Q: The target is a carrier domain-containing protein, or possibly one domain of it: MSEQDVADRMVQLLSDLLELAPEDIDPEVPLSAYGIDSVTSTWLAGELTSWCGIPLERELLLGRPSVVEAAEDVMEVVRRQPERNRV

The starting binder is a nanobody: QVQLQESGGGLVQPGGSLRLSCSASGSGYRILKSGWYRQALGKQRELVANINVIDKTNYIDSVKGRFTISRDNAKNMVYLQMNSLKPEDTAVYFCNANAASLANLYEKYDYWGQGTQVTVSS

Structure prediction before any mutation:
């Protein structure tokens, strides 16, 4: 699993959530520009957790990072996982 | 649930202007797209304009250059500025919102206001 895999999954989730074409989602733009609130950011973090099978913080996206920034943060969590907890 | 309430309709002479407002209220939903439809007497409801969460807009050809849709996300408001009004713009104007449920963001629904009358007559 790479940063690009995480970014692609986030774009897919945002595309479905916001009913935007994937090309309308700029991965370098903060999530706040799409009007993402704290409830929705918590939901998105839950979807990423379920997808990657790694315990991500529910507050991961409360800062409304860009997709690129969030993917980097997820991969830092992934790299720090003990081998037995990795998916 | 989302509840939509239109305002700003009225009687205006040809060439005049009106600004329609739509307020959204309710909880548990996230609006994804908002729009204005109109229904003239004896006709089917038709799209006039819509706007999505990235402010991408669409207009039917007959209103391009005359009508402008906009939104104020902080106030949960959507507007339709209608300039250079013509008698054929006479209709009941309905606010529409497509919204996702916060309990299940894959569940999406269309919501409608009750309509506001716009009459363009000399």
């Amino acid at each position: 699993m790479s940063e690009q895999d995480v970014a692609d999954r986030m774009v897919q989730l945002l595309s479905d959530l916001l009913e935007l074409a994937p090309e309308d989602i700029d991965p370098e733009v903060p999530l706040s520009a799409y009007g993402i609130d704290s409830v929705t950011s918590t939901w998105l973090a839950g979807e990423l957790t379920s997808w990657c099978g790694i315990p991500l913080e529910r507050e991961l996206l409360l800062g409304r990072p860009s997709v690129v920034e969030a993917a980097e943060d997820v991969m830092e969590v992934v790299r720090r996982q003990p081998e037995r907890n990795r998916v | 649930q989302v509840q939509l309430q239109e305002s700003g309709g009225g009687l205006v002479q040809p060439g005049g202007s009106l600004r329609l407002s739509c307020s959204a209220s309710g909880s548990g939903y996230r609006i994804l797209k908002s729009g204005w439809y109109r229904q003239a007497l004896g006709k089917q409801r038709e799209l006039v304009a819509n706007i999505n969460v990235i402010d991408k807009t669409n207009y039917i050809d007959s209103v391009k250059g005359r009508f402008t849709i906009s939104r104020d996300n902080a106030k949960n408001m959507v507007y339709l500025q209608m300039n250079s009004l013509k008698p054929e713009d006479t209709a009941v104007y309905f606010c529409n919102a497509n919204a996702a449920s916060l309990a299940n963001l894959y569940e999406k629904y269309d919501y409608w206001g009750q309509g506001t009358q716009v009459t363009v007559s000399s």

Where do they meet?

A: Structures and outcomes here are all model predictions, untested by experiment. Numbering is sequential along each chain, not by an antibody scheme. The binder's CDR1 and CDR2 cover a greasy, acidic patch that includes the target's Leu18, Glu19, Leu20, Asp24 and Tyr34, while CDR3 reaches the target's Asp16, Leu17, Glu19 and Trp43. Every mutation is in the binder, and the starting design is the first running best.

Q: What happens to binding when asparagine 98 to isoleucine is tried in CDR3?

A: It likely stays put. Asn98 only grazes the target's Glu19 and isoleucine finds no steady partner, so little is lost or gained.

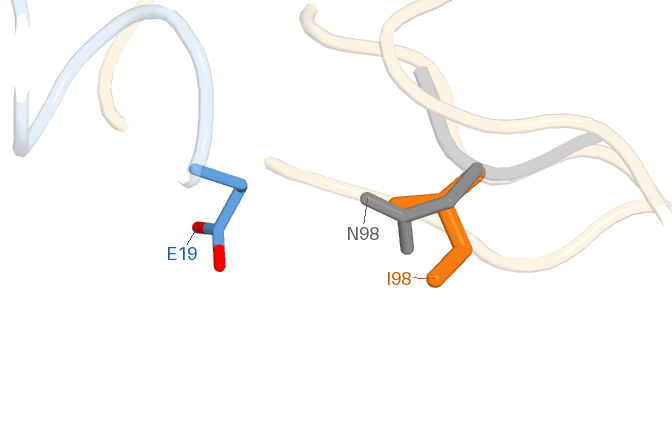
Asparagine 98 to isoleucine near Glu19, with the old side chain gray, the new orange and target residues blue. Throughout, dashed lines are the polar contacts of just the one model drawn; the text counts only contacts that most of the models share.

Q: How does isoleucine 54 to leucine, in CDR2, rank against the running best?

A: Below it, as predicted. Ile54 nestles against the target's Leu20, Asp24 and Tyr34, but the variant cannot be placed reliably. The two side chains are isomers, so shape probably matters here.

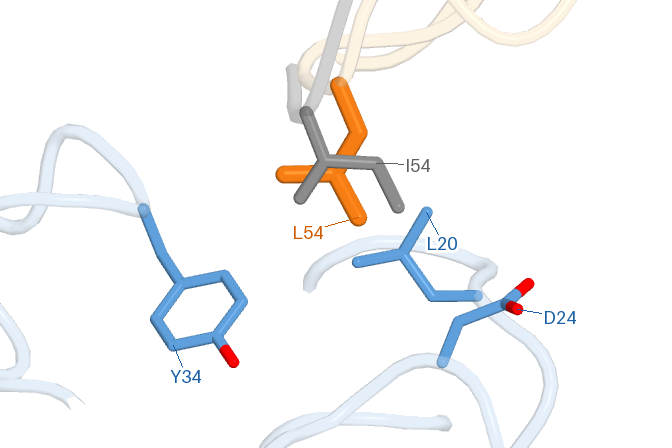
Isoleucine 54 to leucine, with the target's Leu20, Asp24 and Tyr34.

Q: Does pairing leucine 32 to phenylalanine, in CDR1, with isoleucine 54 to phenylalanine weaken or strengthen the association?

A: It is predicted to weaken it. Leu32 normally rests on the target's Leu18 and Glu19. The rings may crowd both patches, but the binding mode is uncertain and this round cannot separate them.

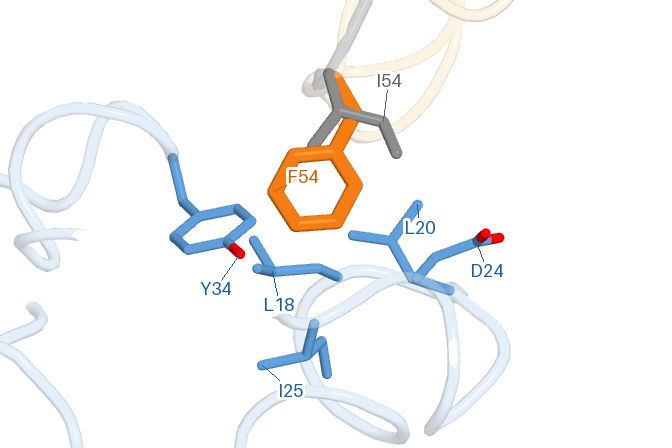
Isoleucine 54 to phenylalanine, overlaid on the earlier pose near the target's Leu20, Asp24 and Tyr34.

Q: Should lysine 108 to arginine, in CDR3, be avoided?

A: Yes, predicted binding drops. Lys108 hydrogen-bonds to the target's Asp16 backbone and both packs and ion-pairs with Glu19. Arginine keeps the charge but gives no dependable pose, so its broader tip may fit less well.

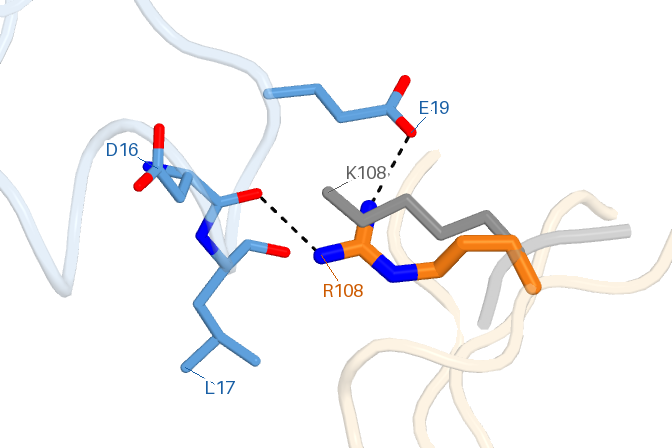
Lysine 108 to arginine, with the target's Asp16, Leu17 and Glu19.

Q: What happens with valine 53 to isoleucine in CDR2 plus leucine 105 to serine in CDR3?

A: Binding likely goes down. Val53 touches the target's Leu18, and Leu105 lies on its Leu17 and Trp43. Serine gives up hydrophobic surface while isoleucine adds bulk; with no trustworthy pose, either could be responsible.

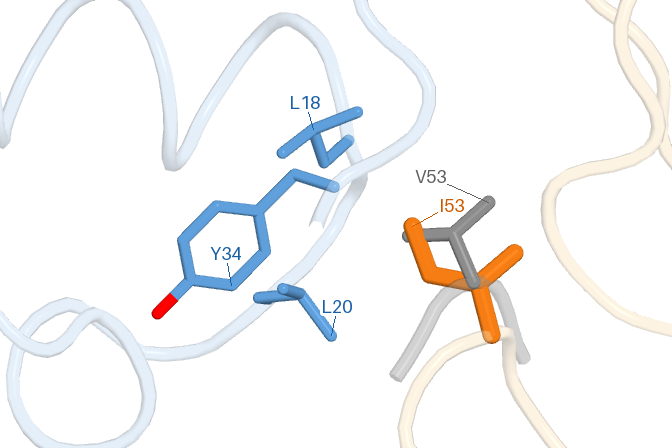
Valine 53 to isoleucine, with the target's Leu18, Leu20 and Tyr34.

Q: Where does tyrosine 106 to phenylalanine, in CDR3, rank?

A: It is predicted to fall below the running best. Tyr106 leans on the target's Trp43. Removing only the hydroxyl leaves the docking uncertain, which that contact does not explain.

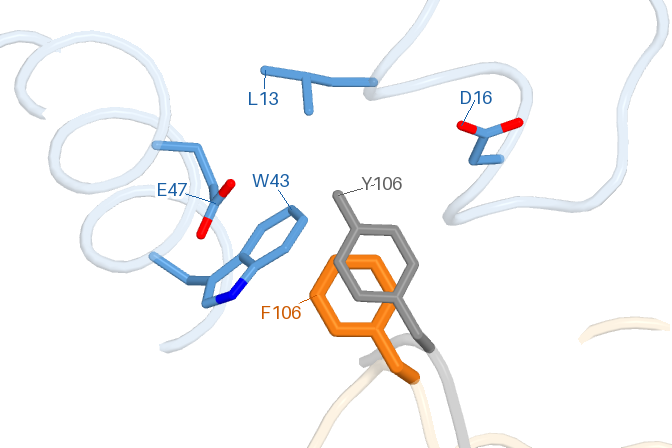
Tyrosine 106 to phenylalanine, with the target's Asp16, Trp43 and Glu47.

Q: Does leucine 32 to phenylalanine alone strengthen or weaken the association?

A: It weakens it in the model, and no convincing pose emerges. The space against the target's Leu18 and Glu19 seems to suit leucine better than a rigid ring.

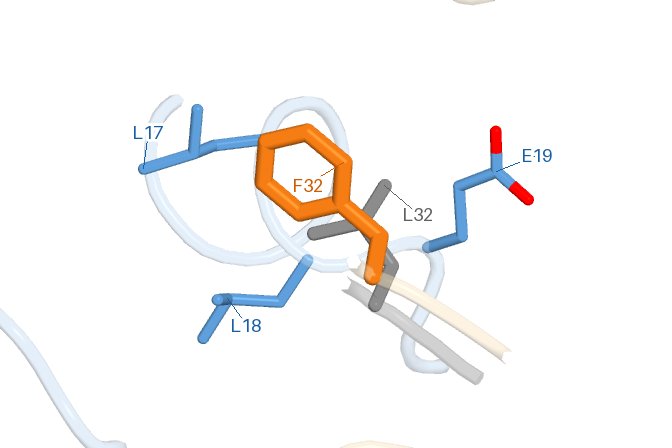
Leucine 32 to phenylalanine, with the target's Leu17, Leu18 and Glu19.

Q: Is valine 53 to phenylalanine one to avoid?

A: Yes, computed binding falls. Valine's small contact with the target's Leu18 gives way to an unsettled complex, perhaps because there is little room for extra bulk.

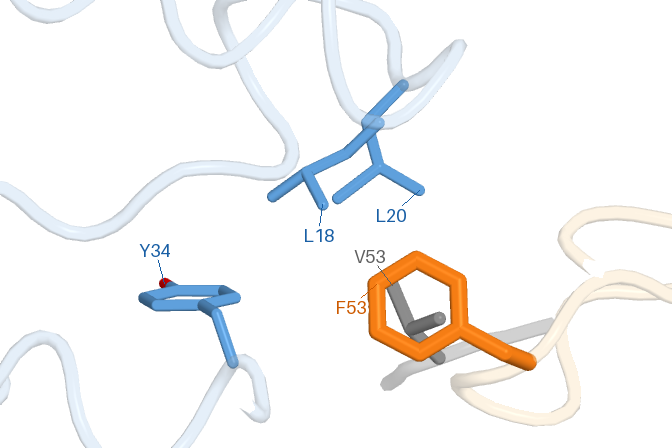
Valine 53 to phenylalanine, with the target's Leu18, Leu20 and Tyr34.

Q: What does asparagine 52 to leucine, in CDR2, do to binding?

A: It likely lowers it. Asn52 sits against the target's Leu20, a seemingly natural partner for leucine, yet the variant has no reliable placement. The contacts offer no explanation.

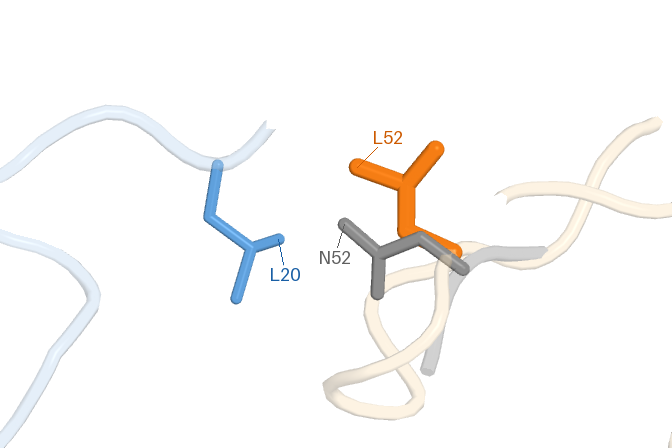
Asparagine 52 to leucine, overlaid on the earlier pose beside the target's Leu20.

Q: How should tyrosine 106 to proline be ranked?

A: Far above the running best in the predictions, so it takes over. Proline still packs on the target's Trp43, while the binder's Leu105 shifts from the target's Leu17 to Val39 and the binder's Lys108 settles against Leu17. Proline restricts the backbone and may hold CDR3 in a shape that fits.

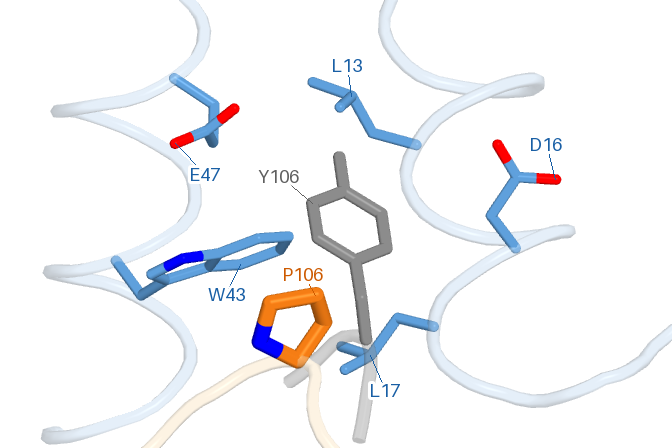
Tyrosine 106 to proline, with the target's Leu17, Trp43 and Glu47.

Q: With Pro106 in place, does leucine 105 to glutamine weaken or strengthen the association?

A: It is predicted to weaken it greatly. Leu105 now covers the target's Val39, Thr40 and Trp43, and its backbone hydrogen-bonds to Trp43. The variant docks unreliably, plausibly because a polar amide suits this largely nonpolar surface poorly.

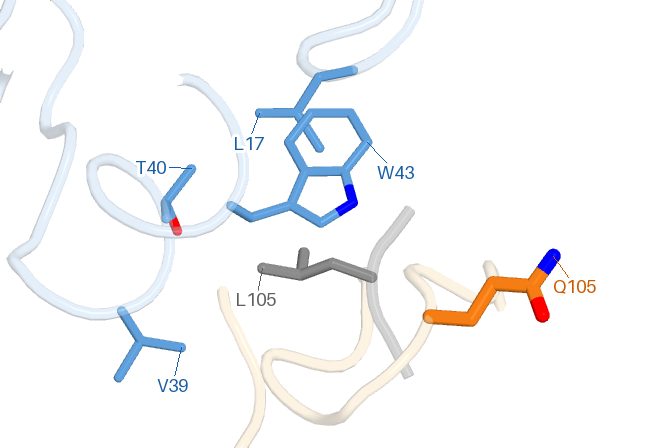
Leucine 105 to glutamine, overlaid on the earlier pose near the target's Val39, Thr40 and Trp43.

Q: Should asparagine 98 to arginine be avoided?

A: No, it boosts predicted binding and joins Pro106 in the running best. Where asparagine hardly reaches the target's Glu19, arginine lies along it and forms a salt bridge. Length and charge apparently outweigh the loss of a hydrogen bond from the binder's Arg30 to the target's Gly35 backbone.

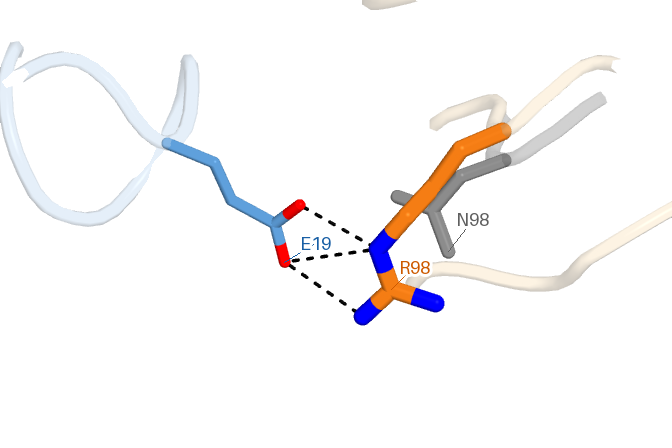
Asparagine 98 to arginine, with the target's Glu19.

Q: What happens with lysine 108 to arginine on this background?

A: Binding likely goes down. Arginine keeps the hydrogen bonds to the target's Asp16 and Leu17 backbones and adds a salt bridge to Glu19, but loses lysine's packing on Leu17 and Glu19. That close fit may be worth more than another ion pair.

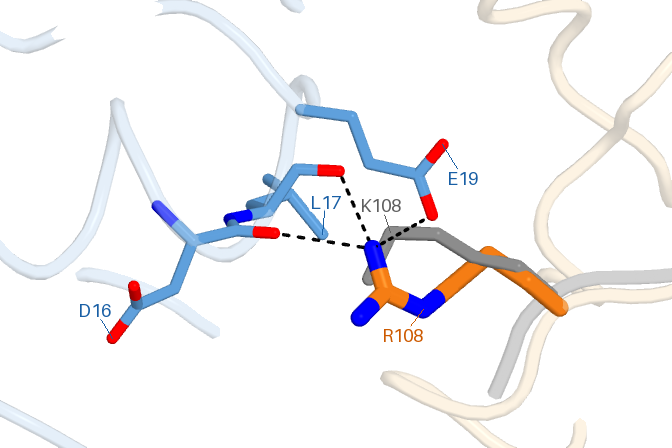
Lysine 108 to arginine, with the target's Asp16, Leu17 and Glu19.

Q: How does leucine 105 to isoleucine with proline 106 to valine rank?

A: Far below the running best, by prediction. Both still touch the target's Trp43, but Ile105 trades Val39 for Leu17, and the binder's Leu102 also leaves Val39. The loop seems to shift, though neither mutation can be singled out.

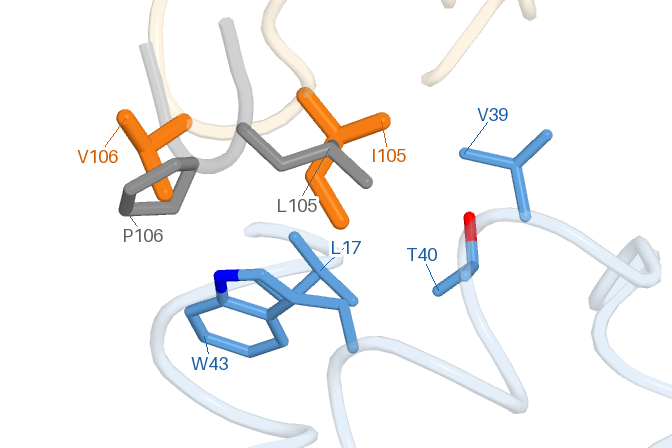
Leucine 105 to isoleucine and proline 106 to valine, with the target's Leu17, Val39 and Trp43.

Q: Does arginine 98 to serine strengthen or weaken the association?

A: It weakens it sharply in the model. Serine hydrogen-bonds to the target's Glu19, but the salt bridge and packing vanish, and the binder's Leu102 slips off the target's Val39. A short, neutral side chain appears a poor substitute.

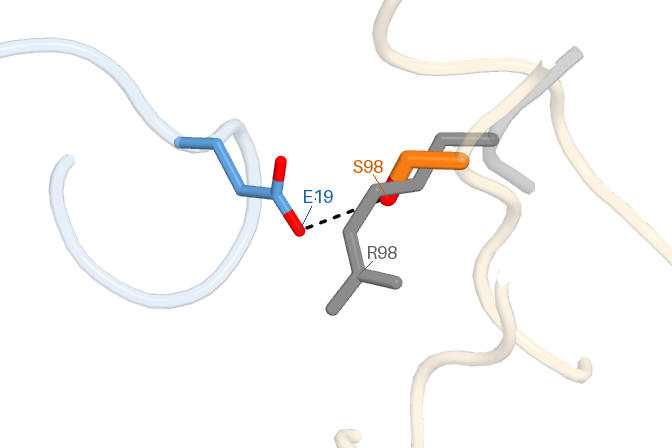
Arginine 98 to serine, with the target's Glu19.

Q: Should proline 106 to tryptophan be avoided?

A: Yes, predicted binding drops steeply. Tryptophan reaches the target's Asp16 as well as Trp43, and CDR1 gains contacts, but the binder's Leu102 and Leu105 both lose the target's Val39. Added contacts seemingly cannot replace the loop shape proline supports.

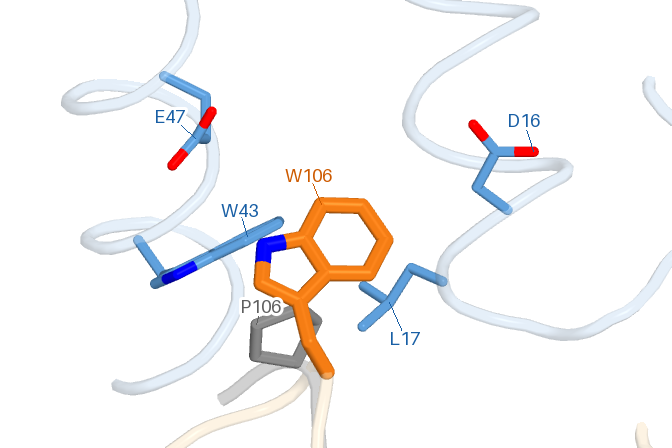
Proline 106 to tryptophan, with the target's Asp16, Trp43 and Glu47.

Q: What happens to binding with proline 106 to glutamate?

A: It likely goes far down. Packing on the target's Trp43 is lost at this position, and the new carboxylate sits near the target's Glu47, probably repelling it. The binder's Leu105 again moves from Val39 to Leu17.

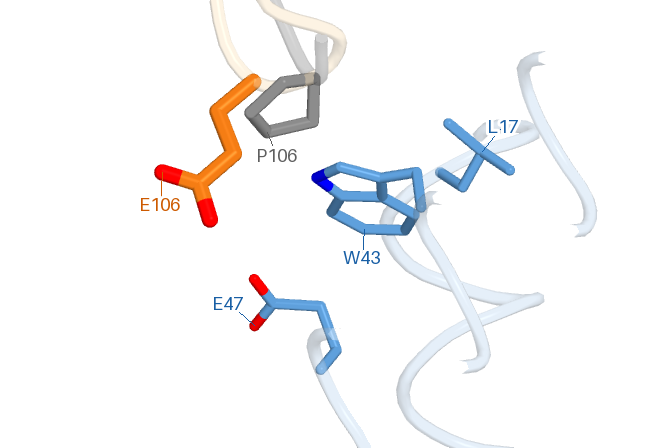
Proline 106 to glutamate, with the target's Leu17, Trp43 and Glu47.

Q: Where does arginine 30 to methionine in CDR1, with alanine 100 to leucine in CDR3, rank?

A: Above the running best in the predictions, and both are kept. Arg30's packing and salt bridge with the target's Asp37 give way to methionine lying on Leu18 and Gly35. Leu100 reaches the target's Leu17, where alanine had no lasting contact, and the binder's Leu32 picks up Glu19. Greater hydrophobic coverage probably helps, but the credit cannot be divided.

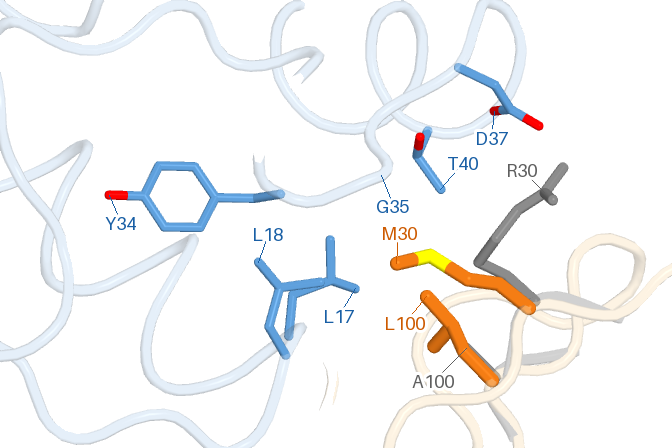
Arginine 30 to methionine and alanine 100 to leucine, with the target's Leu17, Leu18, Gly35 and Asp37.

Q: Does lysine 33 to arginine, in CDR1, weaken or strengthen the association?

A: It is expected to do neither, so Lys33 stays. Lysine has no steady target partner, while arginine forms a salt bridge with the target's Glu19. The binder's Arg98 already pairs with that acid, so another cation may add little.

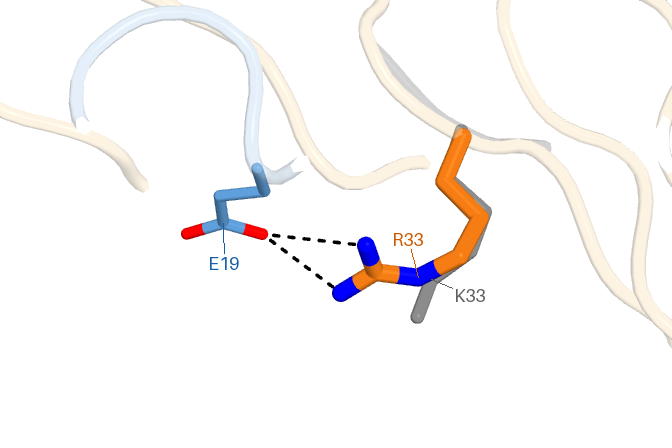
Lysine 33 to arginine, with the target's Glu19.

Q: Which design is best overall?

A: The one carrying Met30, Arg98, Leu100 and Pro106, predicted to bind far better than the start, with a confidently modelled interface: QVQLQESGGGLVQPGGSLRLSCSASGSGYMILKSGWYRQALGKQRELVANINVIDKTNYIDSVKGRFTISRDNAKNMVYLQMNSLKPEDTAVYFCNARALSLANLPEKYDYWGQGTQVTVSS

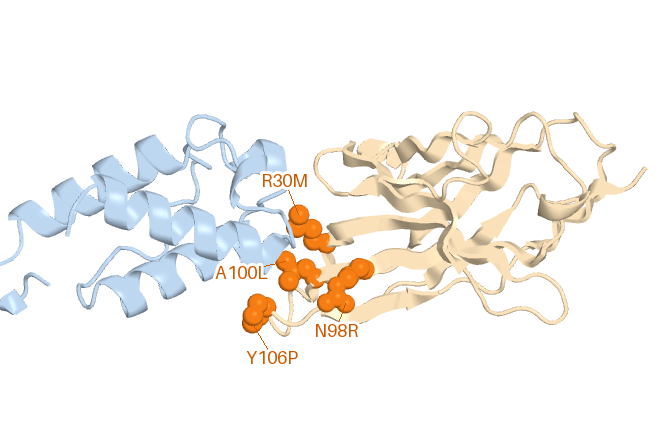
The final complex, target pale blue and binder pale orange, with changed side chains as orange spheres.

Q: What does this target want from a binder?

A: The predictions favor hydrophobic coverage with a few well-placed positive charges. In CDR3, that means Pro106 and Leu105 against the target's Trp43, Leu102 on its Val39, Arg98 paired with its Glu19, and Lys108 fitted against its Asp16 backbone, Leu17 and Glu19. Met30 and Leu100, favored as a pair, cover the target's Leu18 and Leu17. The binder's Leu32, Val53 and Ile54 supply modest aliphatic side chains for the target's Leu18, Leu20 and Tyr34, and its Lys56 pairs with the target's Asp24.

The predictions argue against aromatic rings at binder positions 32 and 53, a polar side chain at 105, and replacing Pro106, whether with a bulky ring or an acid. Even conservative-looking leucine at 54 and arginine at 108 fare worse, as does leucine at 52, and another salt bridge to the target's Glu19 brings no clear predicted gain once Arg98 is there.